Researcher: How does a small helical binder cover hydrophobic patches ringed by lysines and arginines? That is the problem this site on glutathione S-transferase poses.

The target is: MKLYYTPGVCSMAVHIALREAGLPVTLAKVDLLRHKLAEPENGTDDYYTINPRGYVPLLQLDDGSRHTEAASLLQYIADLVPERALLPAAGTRERLEATGWITLVSTELHKVFSPWLWHKETAQSTQDECKARLHRRFSELDQHLQTRHYLMGDTFTVADAYCFTIVGWARILKLPLNDYPALQQYLSRVAARPAVQEAMRAEGLVRD

The starting minibinder, our first reference, is: GMSEEEAVQLFDESVDEIAEFDANVDEASEEELHAHEAEMGEIADELFDEGHPELFTTLRMQMELYASHQ

Modelled complex:
Amino acid sequence: MKLYYTPGVCSMAVHIALREAGLPVTLAKVDLLRHKLAEPENGTDDYYTINPRGYVPLLQLDDGSRHTEAASLLQYIADLVPERALLPAAGTRERLEATGWITLVSTELHKVFSPWLWHKETAQSTQDECKARLHRRFSELDQHLQTRHYLMGDTFTVADAYCFTIVGWARILKLPLNDYPALQQYLSRVAARPAVQEAMRAEGLVRD
Amino acid sequence: GMSEEEAVQLFDESVDEIAEFDANVDEASEEELHAHEAEMGEIADELFDEGHPELFTTLRMQMELYASHQ
Repeated sequence: MKLYYTPGVCSMAVHIALREAGLPVTLAKVDLLRHKLAEPENGTDDYYTINPRGYVPLLQLDDGSRHTEAASLLQYIADLVPERALLPAAGTRERLEATGWITLVSTELHKVFSPWLWHKETAQSTQDECKARLHRRFSELDQHLQTRHYLMGDTFTVADAYCFTIVGWARILKLPLNDYPALQQYLSRVAARPAVQEAMRAEGLVRD
Repeated sequence: GMSEEEAVQLFDESVDEIAEFDANVDEASEEELHAHEAEMGEIADELFDEGHPELFTTLRMQMELYASHQ
């Protein structure tokens, strides 16, 4: 499989999931500012020829088919290796809970950050509302994590790969996390996982 | 070396500079863009070398995130 990615953006959640799954992956770096592949393919470096929307992640499967949406890709990757328990079995209450977390990260964290807090054109009142909403979600996550190592309890799931990636953006926006000590410990706990370190090092975000 | 407070101040100033540069990125030449990327990369490396690997990681991520949704 080939993952089209940009360092530290939402594609890192999918990259972490692939490393946690022990699945072989070829990485294709995308410069999102220029919409260019770092390494040209089929005689072009134009990323729009790969993904007409220009977004990452994009996962190319071994049959050549191409798929987007981090939340969907995380579930697909987890289901390729059910023995690794990266997601509870389909049709269980636990599966409902885990996909609930993936959806919450997508809709209540990721899409509250993006695109609004990255764009110069976002009105200040909108920025303030986004930040206030994020602080409420961080408080709820902090409470939940006071008695749990991960979102689902004692075991890491692909929901944690997504949550870690998105919440990690908070410091960039100077959203203080000092009021959320359990959430901070959770971020450190996920960061310390060998597969997460492997992914972040491959993306140039961790140095030896 | 650099104190924790000095490192946080350097980091905060760099975050503000990246955001301001991104606000005007359509007007930047390729030479200005490369110089900006190099300068921020050097600051990130300094934060790492001064014992602040988390600030290095965050600054590296920021350089990509502002571009991700243009």

Modeller: Its third helix lies against target I172, L205 and W118, while acidic residues on the other two pair with target R34, K174 and R207. All structures and binding outcomes here are computed predictions, not measurements.

Researcher: Do H34E and F56V give better affinity than the reference has?

Modeller: No, far poorer predicted affinity. In the reference, binder F56 on helix 3 rests against target L205, V206 and R207, while binder H34 only grazes target R34. Valine may be too small for that patch, but the variant cannot be placed reliably, so the cause is uncertain.

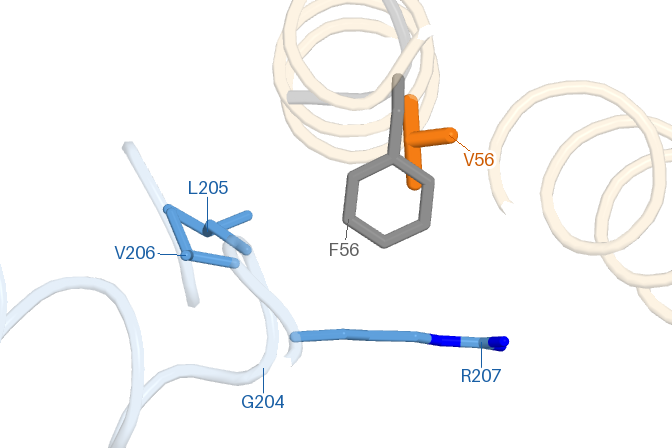
F56V beside target L205, V206 and R207, with the old side chain gray, the new one orange and target residues blue. Each close-up shows one of several predicted models, with close polar atoms joined by dashes; the text counts only contacts that most of the models share.

Researcher: How do H34E and Y66F affect the favourability of binding?

Modeller: It is predicted to stay about the same. Binder E34 still grazes target R34, and F66 keeps the tyrosine's contact with target W118. Since H34E is tolerated here, F56V probably causes the previous loss.

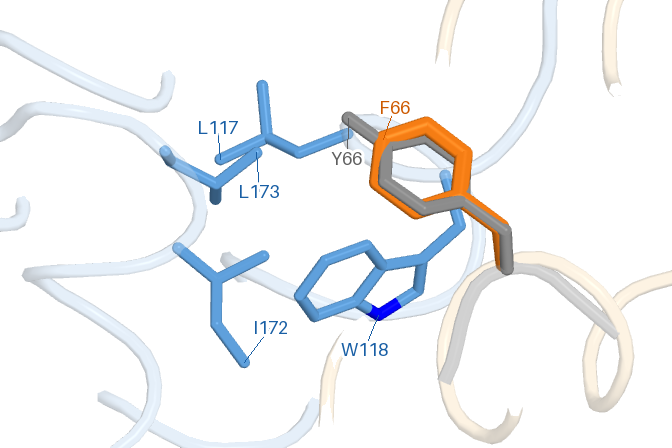
Y66F near target L117, W118, I172 and L173.

Researcher: What's the likely effect of G41E with Y66F?

Modeller: No real change is expected. Binder position 41, on helix 2, makes no lasting target contact as glycine or glutamate. The ring at 66 again meets target W118, so its hydroxyl seems dispensable.

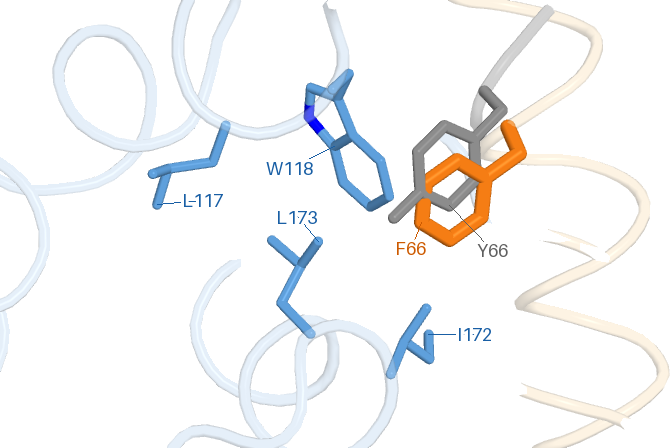
Y66F with target W118 and nearby L117, I172 and L173.

Researcher: Do Q62A and L65G improve affinity?

Modeller: Yes, predicted affinity is far better, and this variant becomes the reference. On helix 3, A62 keeps the contact with target I172, while G65 gives up leucine's packing against target V9, W118 and W169. Binder H69 now reaches target V9, Y66 meets target I172 and F48 meets target D208, although some contacts go, including binder E37's salt bridge. Smaller side chains may let the helix settle differently, but neither edit is tested alone.

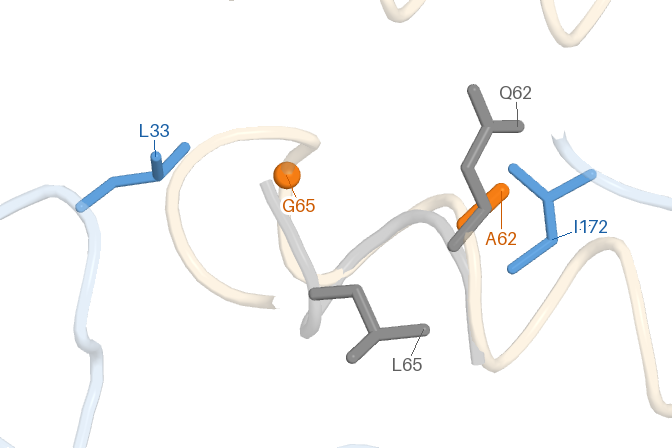
Q62A and L65G near target L33 and I172, with the old binder laid onto the new pose.

Researcher: What happens to the favourability of binding with A19E and M61W?

Modeller: It goes down in the prediction. Binder position 19 only brushes target K120 either way. Binder M61 sits against target G8, I172 and L205; tryptophan keeps these, hydrogen-bonds to the G8 backbone and reaches further to target residues including M12, F164 and W169. Binder D12, T58 and Q70 lose contacts, so the bulk may disturb the surrounding fit.

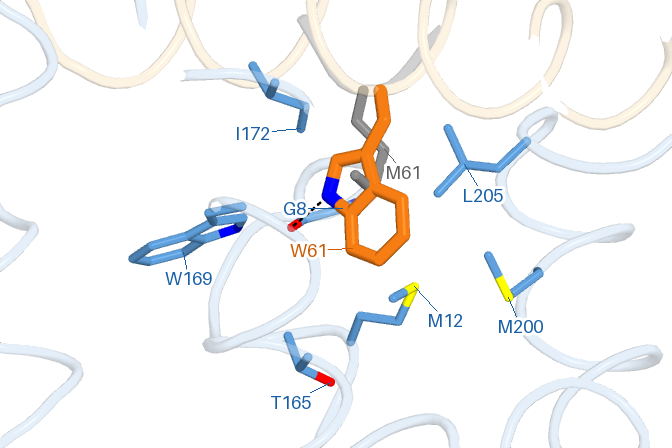
M61W among target G8, M12, W169, I172 and L205.

Researcher: What should we expect from M61W with Q70V?

Modeller: A predicted loss in binding. W61 makes the same contacts, while the binder's last residue trades target Y55, H110 and K111 for V9, S114, W118 and W169. Tryptophan is common to both losses and is the likelier cause, despite touching more of the target.

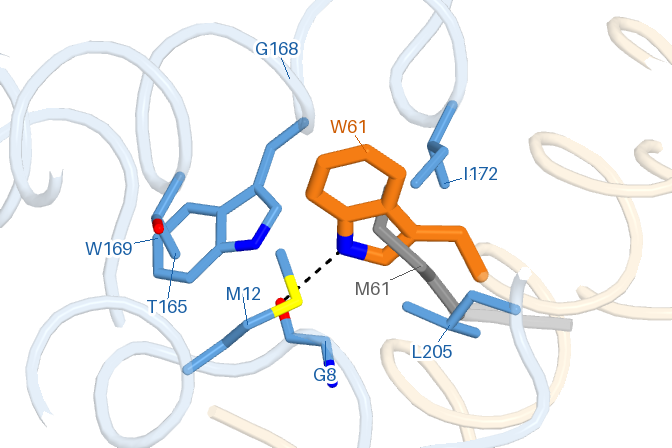
M61W with target G8, T165, G168, W169 and I172.

Researcher: Is affinity better with F48Y and R60L?

Modeller: No, it is computed to be far poorer. In the reference, F48 on helix 2 lies against target R207 and D208, and R60 on helix 3 skims target G204 and L205. No dependable bound structure emerges, so contacts cannot explain the loss or assign it to either edit.

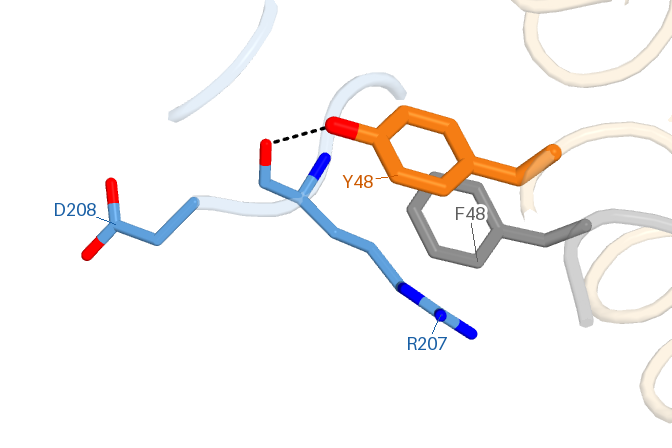
F48Y beside target R207 and D208.

Researcher: How does binding respond thermodynamically to Y66F and S68A?

Modeller: It is essentially unaffected in the model. F66 loses a hydrogen bond to the target I172 backbone but still touches that residue and target W118. Binder A68 meets target L32 as serine does. Neither hydroxyl appears necessary.

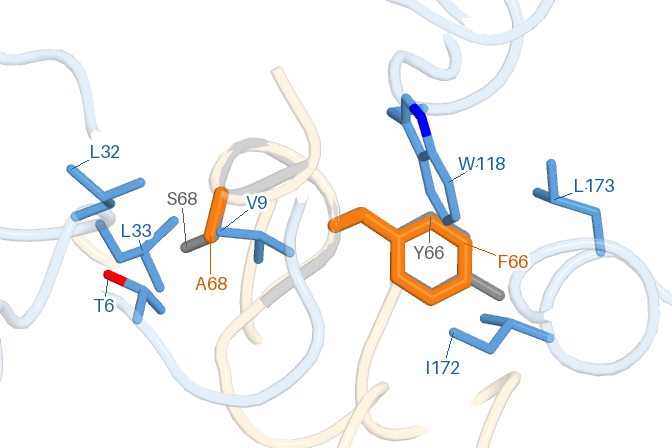
Y66F and S68A near target L32, W118 and I172.

Researcher: What's the likely effect of T57L and H69M?

Modeller: A large predicted loss. Binder L57 still touches target L205 but lacks threonine's hydrogen bond to its backbone. In the binder's tail, M69 keeps target V9, W118 and W169, but loses target I172 and a backbone hydrogen bond with W118. Either missing bond could matter.

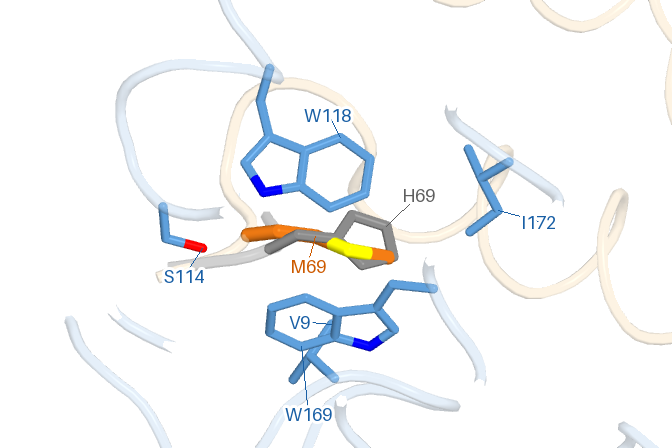
H69M among target V9, S114, W118, W169 and I172.

Researcher: Do F56Q and A62E raise affinity?

Modeller: No, predicted affinity is far poorer, and the binder's placement becomes uncertain. Both edits put polar groups at hydrophobic contacts, 56 against target L205 and V206, and 62 against target I172. This fits a need for F56, though A62E may contribute.

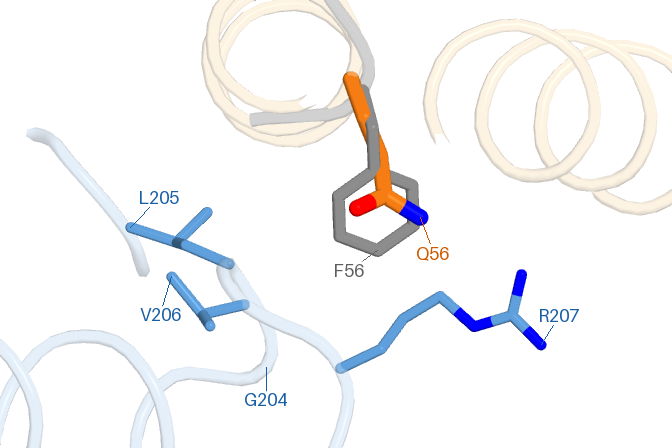
F56Q beside target G204, L205, V206 and R207.

Researcher: How is the favourability of binding affected by V8E and T58L?

Modeller: It is predicted to go up, making this the reference. On helix 1, V8 hardly reaches target R171, whereas E8 forms a salt bridge with it. Binder L58 keeps threonine's contacts with target R171 and I172 while offering more hydrocarbon, and binder E37 regains its bridge to target R34. Charge pairing, packing or both could be responsible.

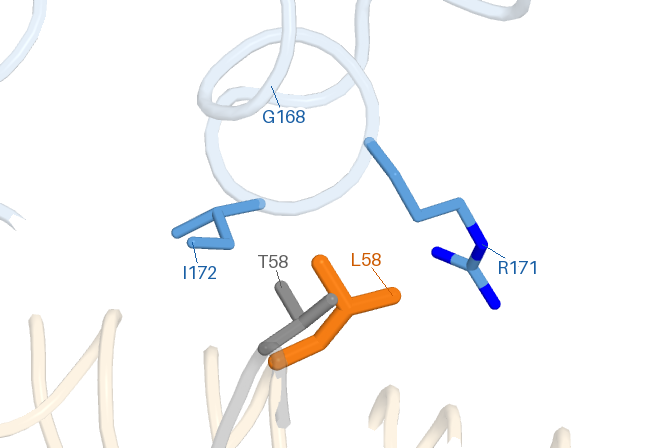
T58L near target G168, R171 and I172.

Researcher: What are F48A and Q70H likely to do?

Modeller: Little, by the prediction. Binder A48 keeps target R207 but loses D208. Position 70 exchanges a backbone hydrogen bond with target S114 for contact with target L33, while binder H69 gains a bond to S114, perhaps compensating. The ring at 48 appears optional.

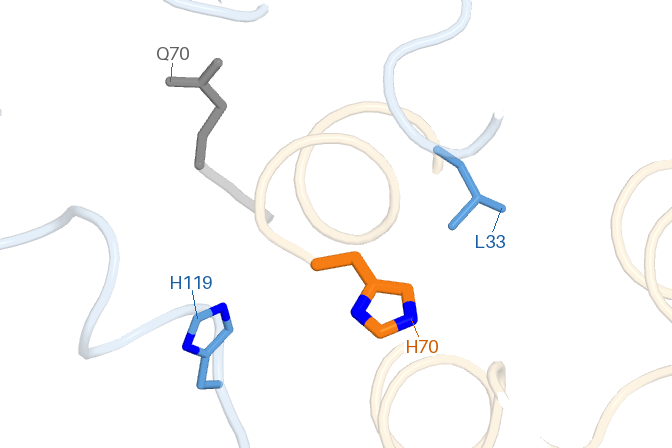
Q70H near target L33 and H119, with the old binder laid onto the new pose.

Researcher: Do F48L and Y66L give better affinity?

Modeller: No, poorer modelled affinity. Binder L48 keeps target R207 and loses D208, just as the tolerated alanine does. That points toward Y66L: leucine still touches target W118, but an aromatic ring may suit the indole better.

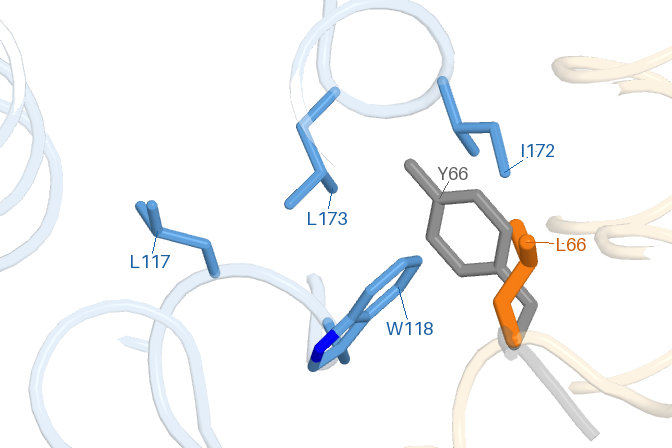
Y66L beside target L117, W118, I172 and L173.

Researcher: How do D22L and E37Q change the favourability of binding?

Modeller: It stays about level in the prediction. Binder D22 scarcely touches target W118, whereas L22 leans on target L33. Binder Q37 loses the salt bridge to target R34. These changes may cancel, or both may be minor.

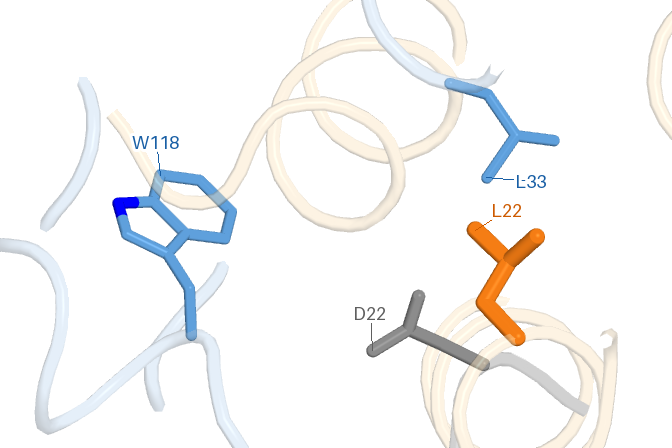
D22L near target L33 and W118.

Researcher: What's the likely effect of F48H with E64Y?

Modeller: No real change in predicted binding. Binder H48 hydrogen-bonds to target R207 but loses D208. Y64 keeps glutamate's contacts with target T6 and P7 and adds packing and a hydrogen bond to target K29. The new bonds may merely replace bonds to water.

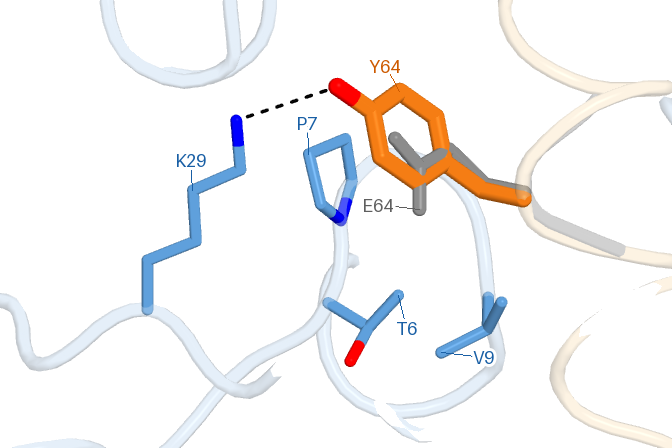
E64Y near target T6, P7, V9 and K29.

Researcher: Which design comes out best overall?

Modeller: The one carrying V8E, T58L, Q62A and L65G, which is predicted to bind far better than the start, with a confidently modelled interface.

Its sequence is: GMSEEEAEQLFDESVDEIAEFDANVDEASEEELHAHEAEMGEIADELFDEGHPELFTLLRMAMEGYASHQ

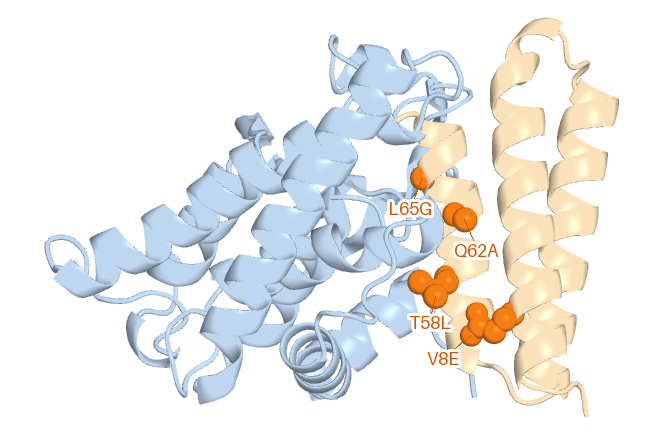
The final complex, with the target pale blue, the binder pale orange and side chains that differ from the start as orange spheres.

Researcher: So what does this target want from a binder?

Modeller: The predictions favor an interface built on helix 3: phenylalanine at 56 against target L205 and R207, threonine at 57 bonding to the L205 backbone, methionine at 61, and an aromatic ring at 66 against target W118. They favor small residues at 62 and 65 as a pair, and likewise leucine at 58 with glutamate at 8, both beside target R171. Around that core, binder acids meet target R34, K120, K174 and R207, and binder position 48 accepts alanine or histidine.

They disfavor valine or glutamine at 56, tryptophan at 61 and leucine at 66, although each is inferred from paired edits. F48Y with R60L, and T57L with H69M, are also combinations to avoid. In these models, added contacts alone do not ensure better binding, and side chains of the size that fits seem to matter more.